Side-chain swaps in a nanobody against a bacterial lipoprotein

A lone histidine stands out on the face of the bacterial lipoprotein targeted here, among strands and loops rich in glycine, threonine, serine and aspartate. The binder is a nanobody, and both chains are numbered sequentially, without an antibody numbering scheme. All structures and effects are computed, not measured, and may not reflect real binding.

Target sequence: MKKLFLLLLTAFIFIGCSSDDDTIYDFIGTWSGTYEGSDKGDFNFVVASDGKLTGTMHSTVKDENYVITGNVTDTGDLTGVIGTPSDGDFHGTLTREDKKGTGGWTNSVPTPTRAGTWTGAKNKQ

Starting nanobody: QVQLQESGGGLVQAGGSLRLSCAASGSISSDYVVTWYRQAPGKQREWVATMVDSGKKYYASSVEGRFTLSRDNAKNTVYLQMNSLKPEDTAVYYCNLRQGRTSYWGQGTQVTVSS

Co-folded model of the target and the binder:
Amino acid sequence: MKKLFLLLLTAFIFIGCSSDDDTIYDFIGTWSGTYEGSDKGDFNFVVASDGKLTGTMHSTVKDENYVITGNVTDTGDLTGVIGTPSDGDFHGTLTREDKKGTGGWTNSVPTPTRAGTWTGAKNKQ
Amino acid sequence: QVQLQESGGGLVQAGGSLRLSCAASGSISSDYVVTWYRQAPGKQREWVATMVDSGKKYYASSVEGRFTLSRDNAKNTVYLQMNSLKPEDTAVYYCNLRQGRTSYWGQGTQVTVSS
Repeated sequence: MKKLFLLLLTAFIFIGCSSDDDTIYDFIGTWSGTYEGSDKGDFNFVVASDGKLTGTMHSTVKDENYVITGNVTDTGDLTGVIGTPSDGDFHGTLTREDKKGTGGWTNSVPTPTRAGTWTGAKNKQ
Repeated sequence: QVQLQESGGGLVQAGGSLRLSCAASGSISSDYVVTWYRQAPGKQREWVATMVDSGKKYYASSVEGRFTLSRDNAKNTVYLQMNSLKPEDTAVYYCNLRQGRTSYWGQGTQVTVSS
């Protein structure tokens, strides 16, 4: 009983420093853009309120779609994968002030492994 | 099986230069990608630069124009030349080698840029 009370007091002490919880709000929503390199196309993803990212890349060269999943932090750091972790990576930075994003990607399915950059922006609404 | 050894990190003053090396040993395929990442204290790992097997190179916007990838195929080594270093470049730098669907990591090398 006393140990549970102490844990609750510790949790309440840290609530006062939770201003960072409000900063993920600026990234929540739909984002879209283009990618280029050894493949090219467009993408879109949704950032949920818990920072989880889901989306799709479309190759205009291969006429194929790839699933993107990942996470965005309250500082705008994006860490994700294309397909499974062994298939590829989708990573970068989202900027709160201009609502833009940039980064890199790799995709090993199918071979040969492709790589490049992406740029995007937060969609309206 | 591939093993990676990073080297070339250290302490340098702002405006200075360092060259990082990523040396690979083992069976290296012709379809590979080498990526440099960095991680500063309290931050998530950040993409820095990527070189594909063909020799094409891609850079994060934060380092473009200051960092340059190169390689020595005889030594199975990729280099990251870092010029005009800033305190914001302070991080542990990691080399990643991807061969198809298999990924290998080095242990990292510390870069510290003092003002």

At the start, the binder's framework residues Y37 and W47 rest against that histidine, H91. CDR1 meets the target loop at P112 and T113, CDR2 lies over the target's A115 to T117, and CDR3 faces its S86, D87, D89 and S108. Each trial makes one swap in the baseline, the best design so far.

Trial 1 is R101Y, in CDR3. Put simply, it is predicted to make the binder stick much less tightly. The binder's R101 forms a salt bridge with target D87 and lies against S86, to which it hydrogen bonds. With tyrosine, no reliable binding pose emerges, plausibly because a neutral ring cannot replace the charge pairing. R101 stays.

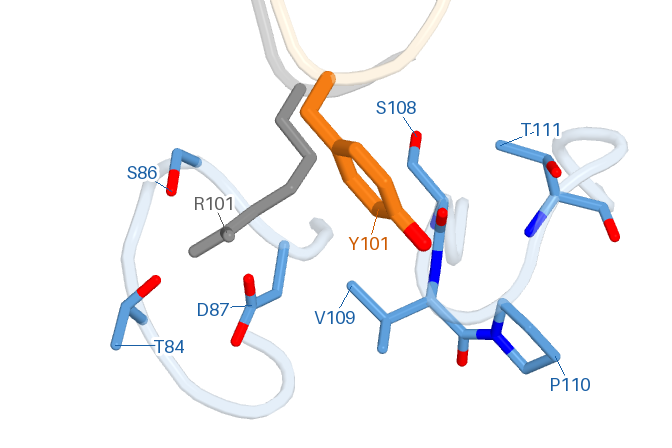
R101Y overlaid on the earlier pose near target S86 and D87, with the old side chain gray, the new one orange and target residues blue. In every panel, a dashed line is a polar contact in that particular model; the description keeps to bonds found in a majority of the models.

Trial 2 is G55E, in CDR2. The predicted outcome for engagement of the target is an improvement. Neither glycine nor glutamate makes a lasting target contact here, and the binder's D31 loses its contact with target P112 and its hydrogen bond to the T113 backbone. The contacts do not explain the gain. G55E enters the baseline.

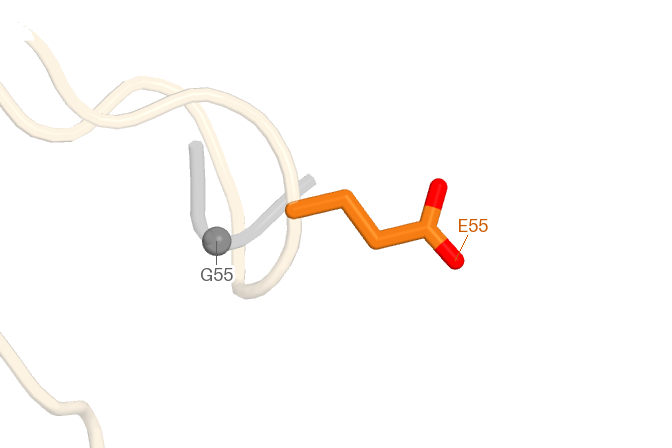
G55E, with no target residue close enough to draw.

Trial 3 is R98T, in CDR3. Predicted affinity falls far below the baseline. The binder's R98 pairs with target D89 and hydrogen bonds to the S86 backbone, whereas the threonine variant has no dependable pose. A short, neutral side chain probably lacks both the reach and the charge for this spot, and the swap is dropped.

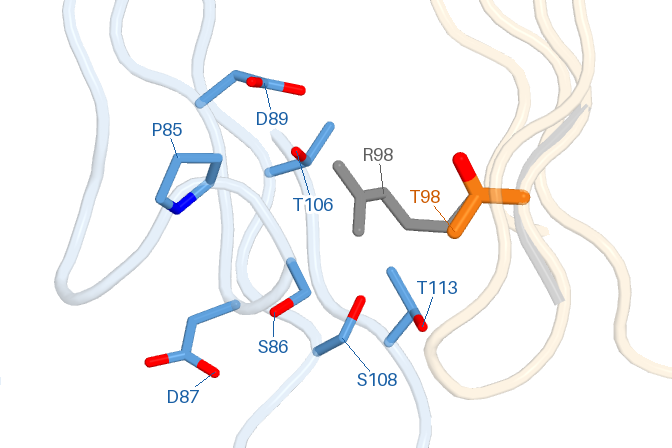
R98T overlaid on the earlier pose near target S86, D87 and D89.

Trial 4 is V34M, in CDR1. In the model, it appears to boost binding. Neither residue touches the target consistently, but the pose shifts. The binder's D31 regains target P112 and the T113 backbone and adds a hydrogen bond to the T113 side chain. Meanwhile, binder W47 leaves target G104, and binder Y58 leaves target G37 and S38. Methionine may act indirectly, by changing how CDR1 sits. V34M is carried forward.

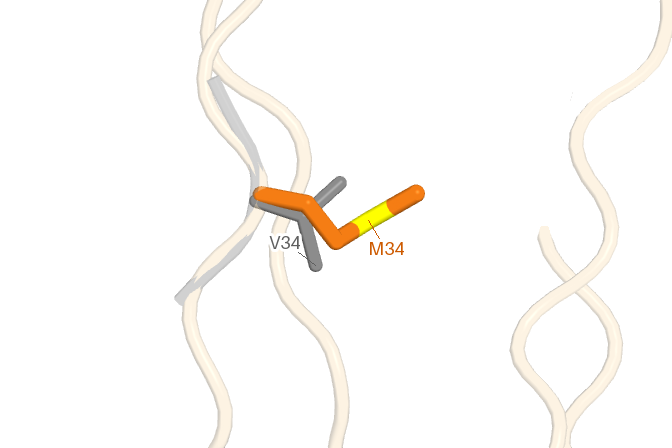
V34M, with the old binder overlaid on the new pose and no target residue close enough to draw.

Trial 5 is R98Q. Put simply, the binder is expected to hold the target far less tightly. In this baseline, R98 lies along target S86, D87, G88 and S108, hydrogen bonding to S86 and pairing with D89. Glutamine is polar and fairly long, yet gives no trustworthy pose, which suggests that polarity without charge is insufficient. R98 stays.

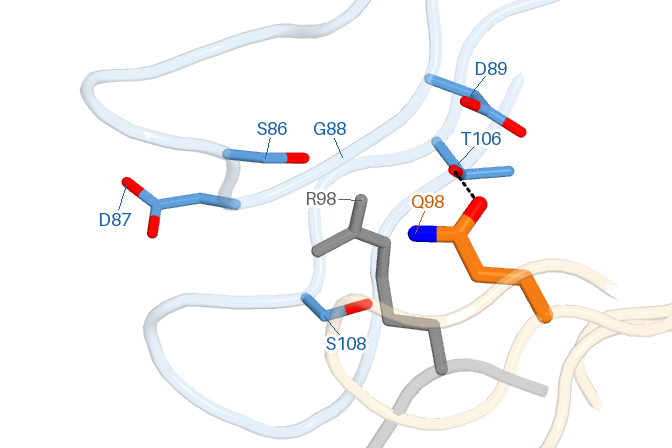
R98Q beside target S86, D87, G88 and D89.

Trial 6 is V33A, in CDR1. The computed outcome for engagement is a gain. The binder's V33 presses against target T113, while alanine only grazes T106 and T113. Elsewhere, binder Q44, W47 and K56 pick up target D77, G104 and S38, respectively. Binder Y37 leaves target T79, and binder E46 is no longer close to the like-charged target D77. The smaller side chain may let the nanobody settle with less repulsion. V33A joins G55E and V34M in the baseline.

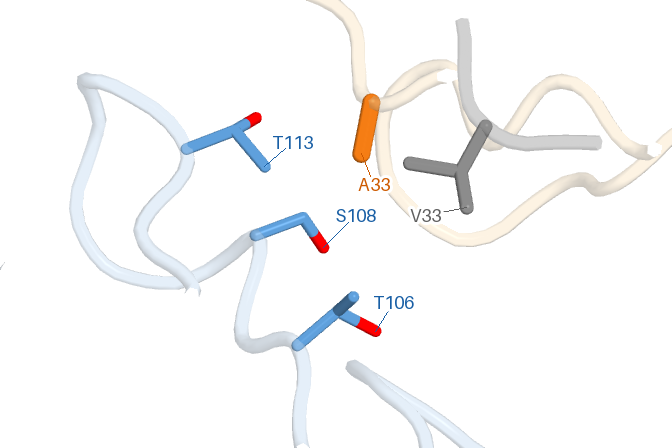
V33A beside target T106, S108 and T113.

Trial 7 is D31V, in CDR1. Modelled affinity is greatly diminished. The binder's D31 hydrogen bonds to both the backbone and side chain of target T113, whereas valine keeps only the contact with P112. Binder V52 and Y58 gain contacts with target A115, but these do not compensate. The loop seems to need a polar partner, and D31 is kept.

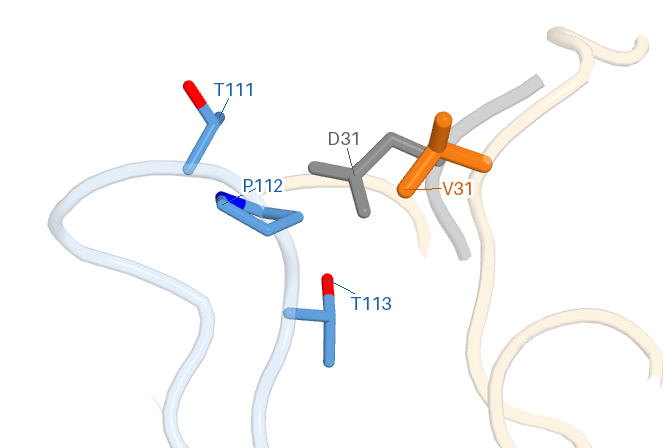
D31V beside target T111, P112 and T113.

Trial 8 is R98S. According to the prediction, it severely compromises binding. Arginine's salt bridge to target D89, hydrogen bond to S86 and contact with G88 give way to a serine that merely brushes D89 and S108. Binder G100 gains a backbone-to-backbone hydrogen bond with target S108, but binder Y37 comes off target H91. Lost reach and charge are again the likely cause, and the swap is dropped.

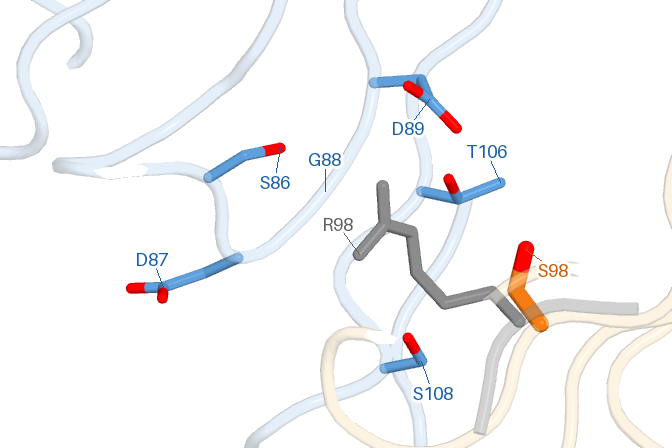
R98S beside target S86, D89 and S108.

Trial 9 returns to R98Q, now with V33A present. Put simply, the predicted grip is far weaker. This time glutamine finds hydrogen bonds to target T106 and the D87 backbone, and binder V52 meets target A115. These apparently cannot replace arginine's links to target D89 and S86, so the baseline stands.

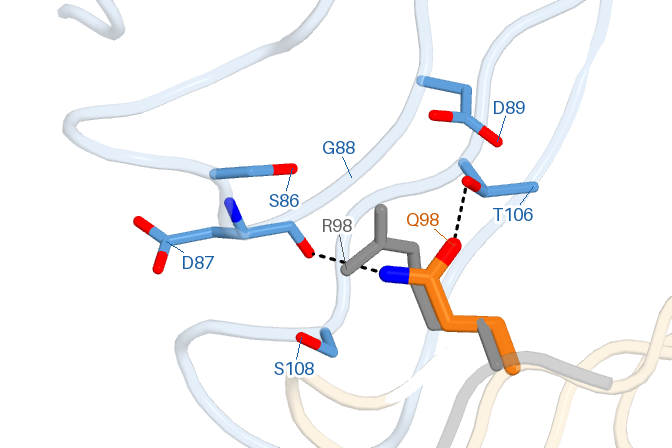
R98Q beside target D87, D89 and T106.

Trial 10 is Y58N, in CDR2. The expected outcome for engagement is a loss. The binder's Y58 covers target G37, A115 and G116 and hydrogen bonds to the S38 backbone. Asparagine touches only G116 and T117, though binder V52 gains target A115. Glycines leave the backbone exposed, a surface that probably suits a broad, flat ring better than a small amide. Y58 stays.

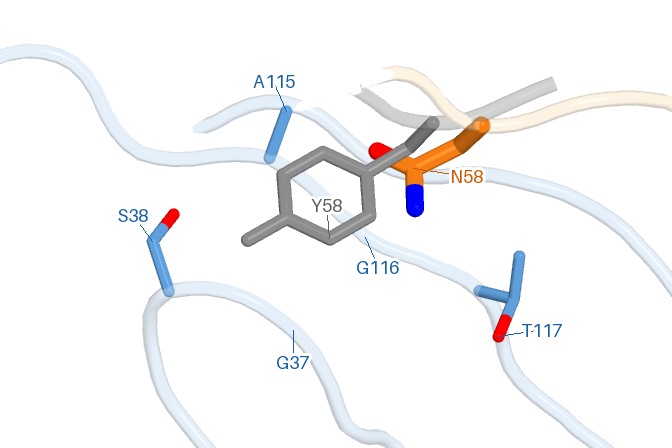
Y58N beside target G37, S38, A115, G116 and T117.

Trial 11 is R98N. Predicted affinity drops sharply from the baseline. Asparagine hydrogen bonds to target D89 but gives up the salt bridge and the contacts with S86 and G88. Binder R101 also stops resting against target D87. A neutral hydrogen bond to D89 seems a poor substitute for charge pairing, and the swap is dropped.

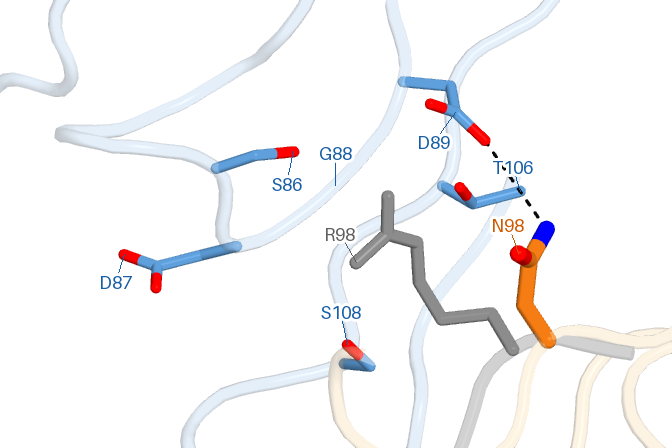
R98N beside target S86, G88 and D89.

Trial 12 is Y59R, in CDR2. In the model, it appears to be neutral. Tyrosine and arginine both only skim target T117, so there is presumably little to gain or lose. The baseline keeps Y59.

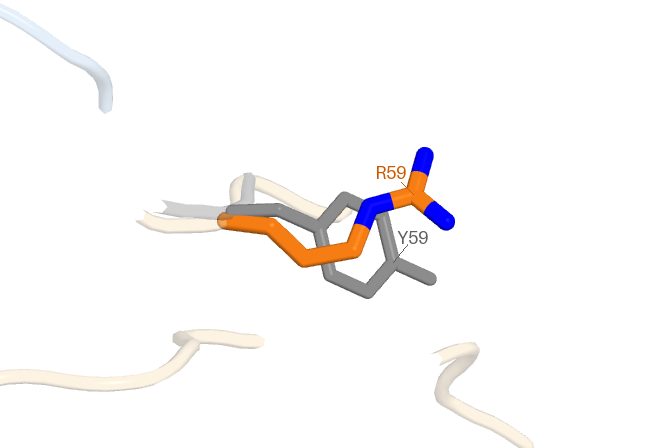
Y59R, with no target residue close enough to draw.

Trial 13 is Y59F. Put simply, the binder is predicted to stick about as well as before. Phenylalanine makes the same glancing contact with target T117, suggesting that the tyrosine hydroxyl adds little. The swap is not adopted.

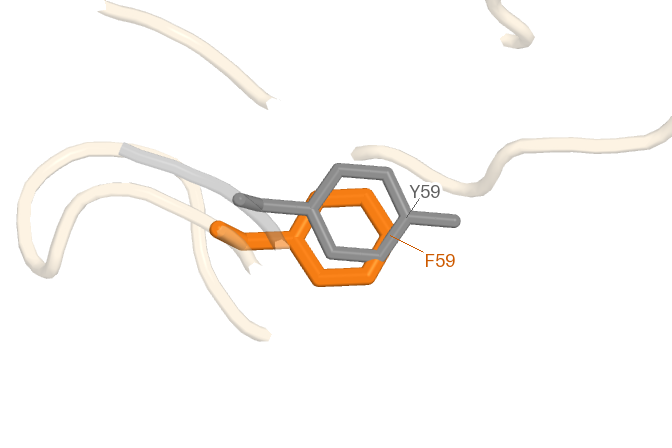
Y59F, with no target residue close enough to draw.

Trial 14 is G100T, in CDR3. The computed outcome for engagement is essentially no change. The backbone hydrogen bond from the binder's G100 to target S108 gives way to faint contacts with S86, D87 and S108. That bond appears dispensable, but threonine brings no advantage, and G100 stays.

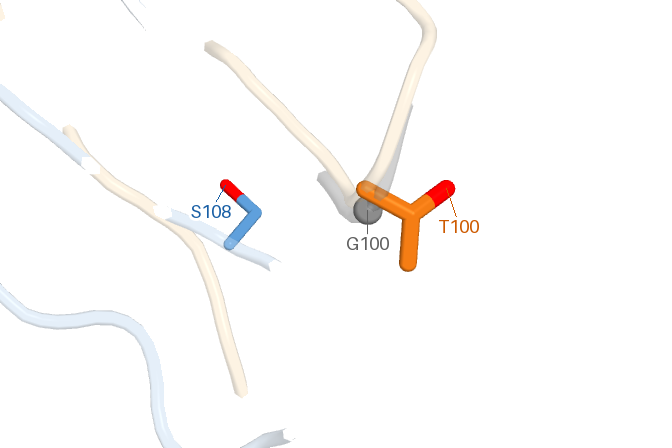
G100T beside target S108.

Trial 15 is K56E, in CDR2. Expected affinity is roughly retained. The binder's K56 leans on target S38, which glutamate hardly reaches, while binder V52 gains target A115. With a neutral serine opposite, the sign of the charge seems to matter little. The baseline keeps K56.

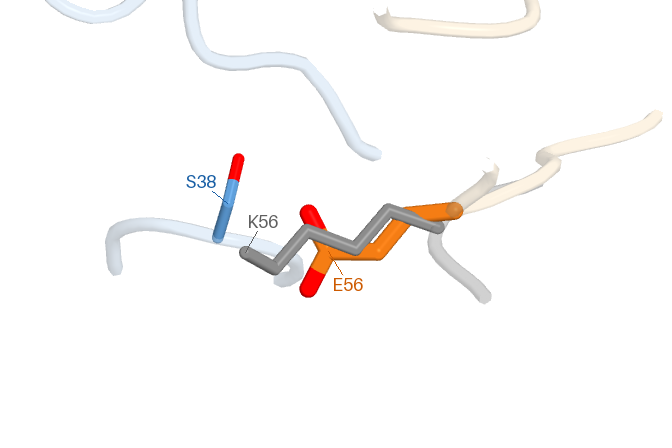
K56E beside target S38.

Trial 16 is Y58K. By prediction, it badly compromises binding. Lysine touches only target T117, giving up tyrosine's contacts with G37, S38, A115 and G116. The pose shifts, binder Q44 leaves target T73 and D77, and binder G100 loses its hydrogen bond to target S108. A flexible, charged chain probably cannot seat on this patch as the ring does, and the swap is dropped.

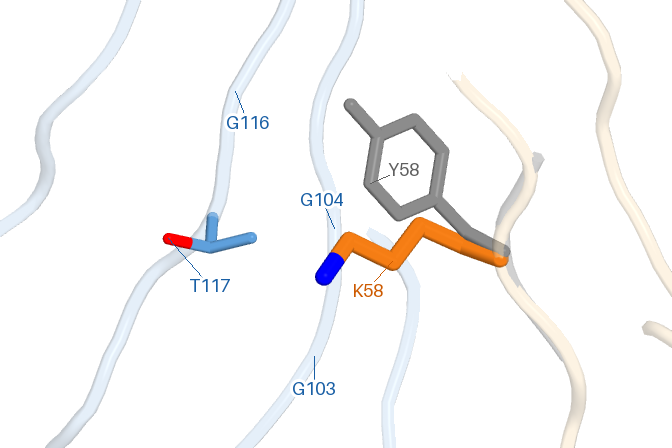
Y58K near target G116 and T117, with the old binder overlaid on the new pose.

Trial 17 is Y58L. Put simply, the modelled binder sticks far less tightly. Leucine contacts target G104 and G116 but loses G37, A115 and the hydrogen bond to S38. Binder D31 gains target T111, while binder G100 loses its bond to target S108. Hydrophobic character alone seems unable to replace tyrosine's flat ring and hydroxyl, so Y58 stays.

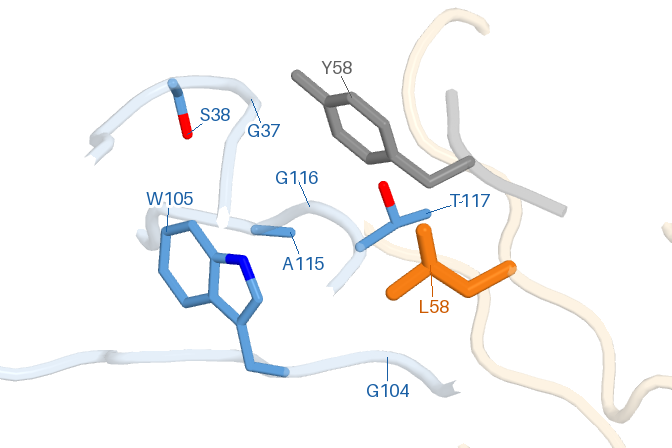
Y58L beside target G37, S38, G104 and G116.

The best design overall is V33A+V34M+G55E. It is predicted to bind far better than the starting nanobody, and its interface is modelled with confidence.

Final nanobody: QVQLQESGGGLVQAGGSLRLSCAASGSISSDYAMTWYRQAPGKQREWVATMVDSEKKYYASSVEGRFTLSRDNAKNTVYLQMNSLKPEDTAVYYCNLRQGRTSYWGQGTQVTVSS

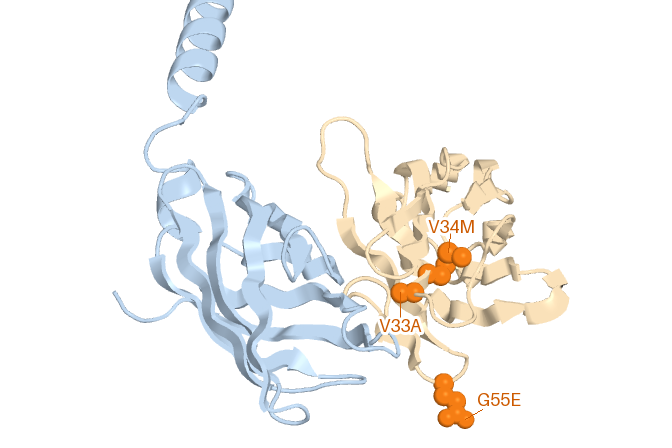
The final complex, with the target pale blue, the binder pale orange and the side chains that differ from the start as orange spheres.

Against this target, the predictions favor long, positive side chains facing its aspartates, with binder R98 opposite D89 and binder R101 opposite D87. They also favor a hydrogen-bonding residue such as D31 against target T113, and tyrosine at binder position 58, spanning the target's glycine-rich patch and reaching the S38 backbone. Binder Y37 and W47 meet target H91, and binder Q44 meets target T73 and D77, although these framework positions are untested.

The predicted gains come from the margins of the interface: a small alanine at binder position 33, and methionine at 34 and glutamate at 55, which have no steady target contact. Binder positions 56, 59 and 100 tolerate the swaps tried. The changes to avoid are neutral replacements for either arginine, a hydrophobic residue in place of D31, and loss of the aromatic ring at position 58.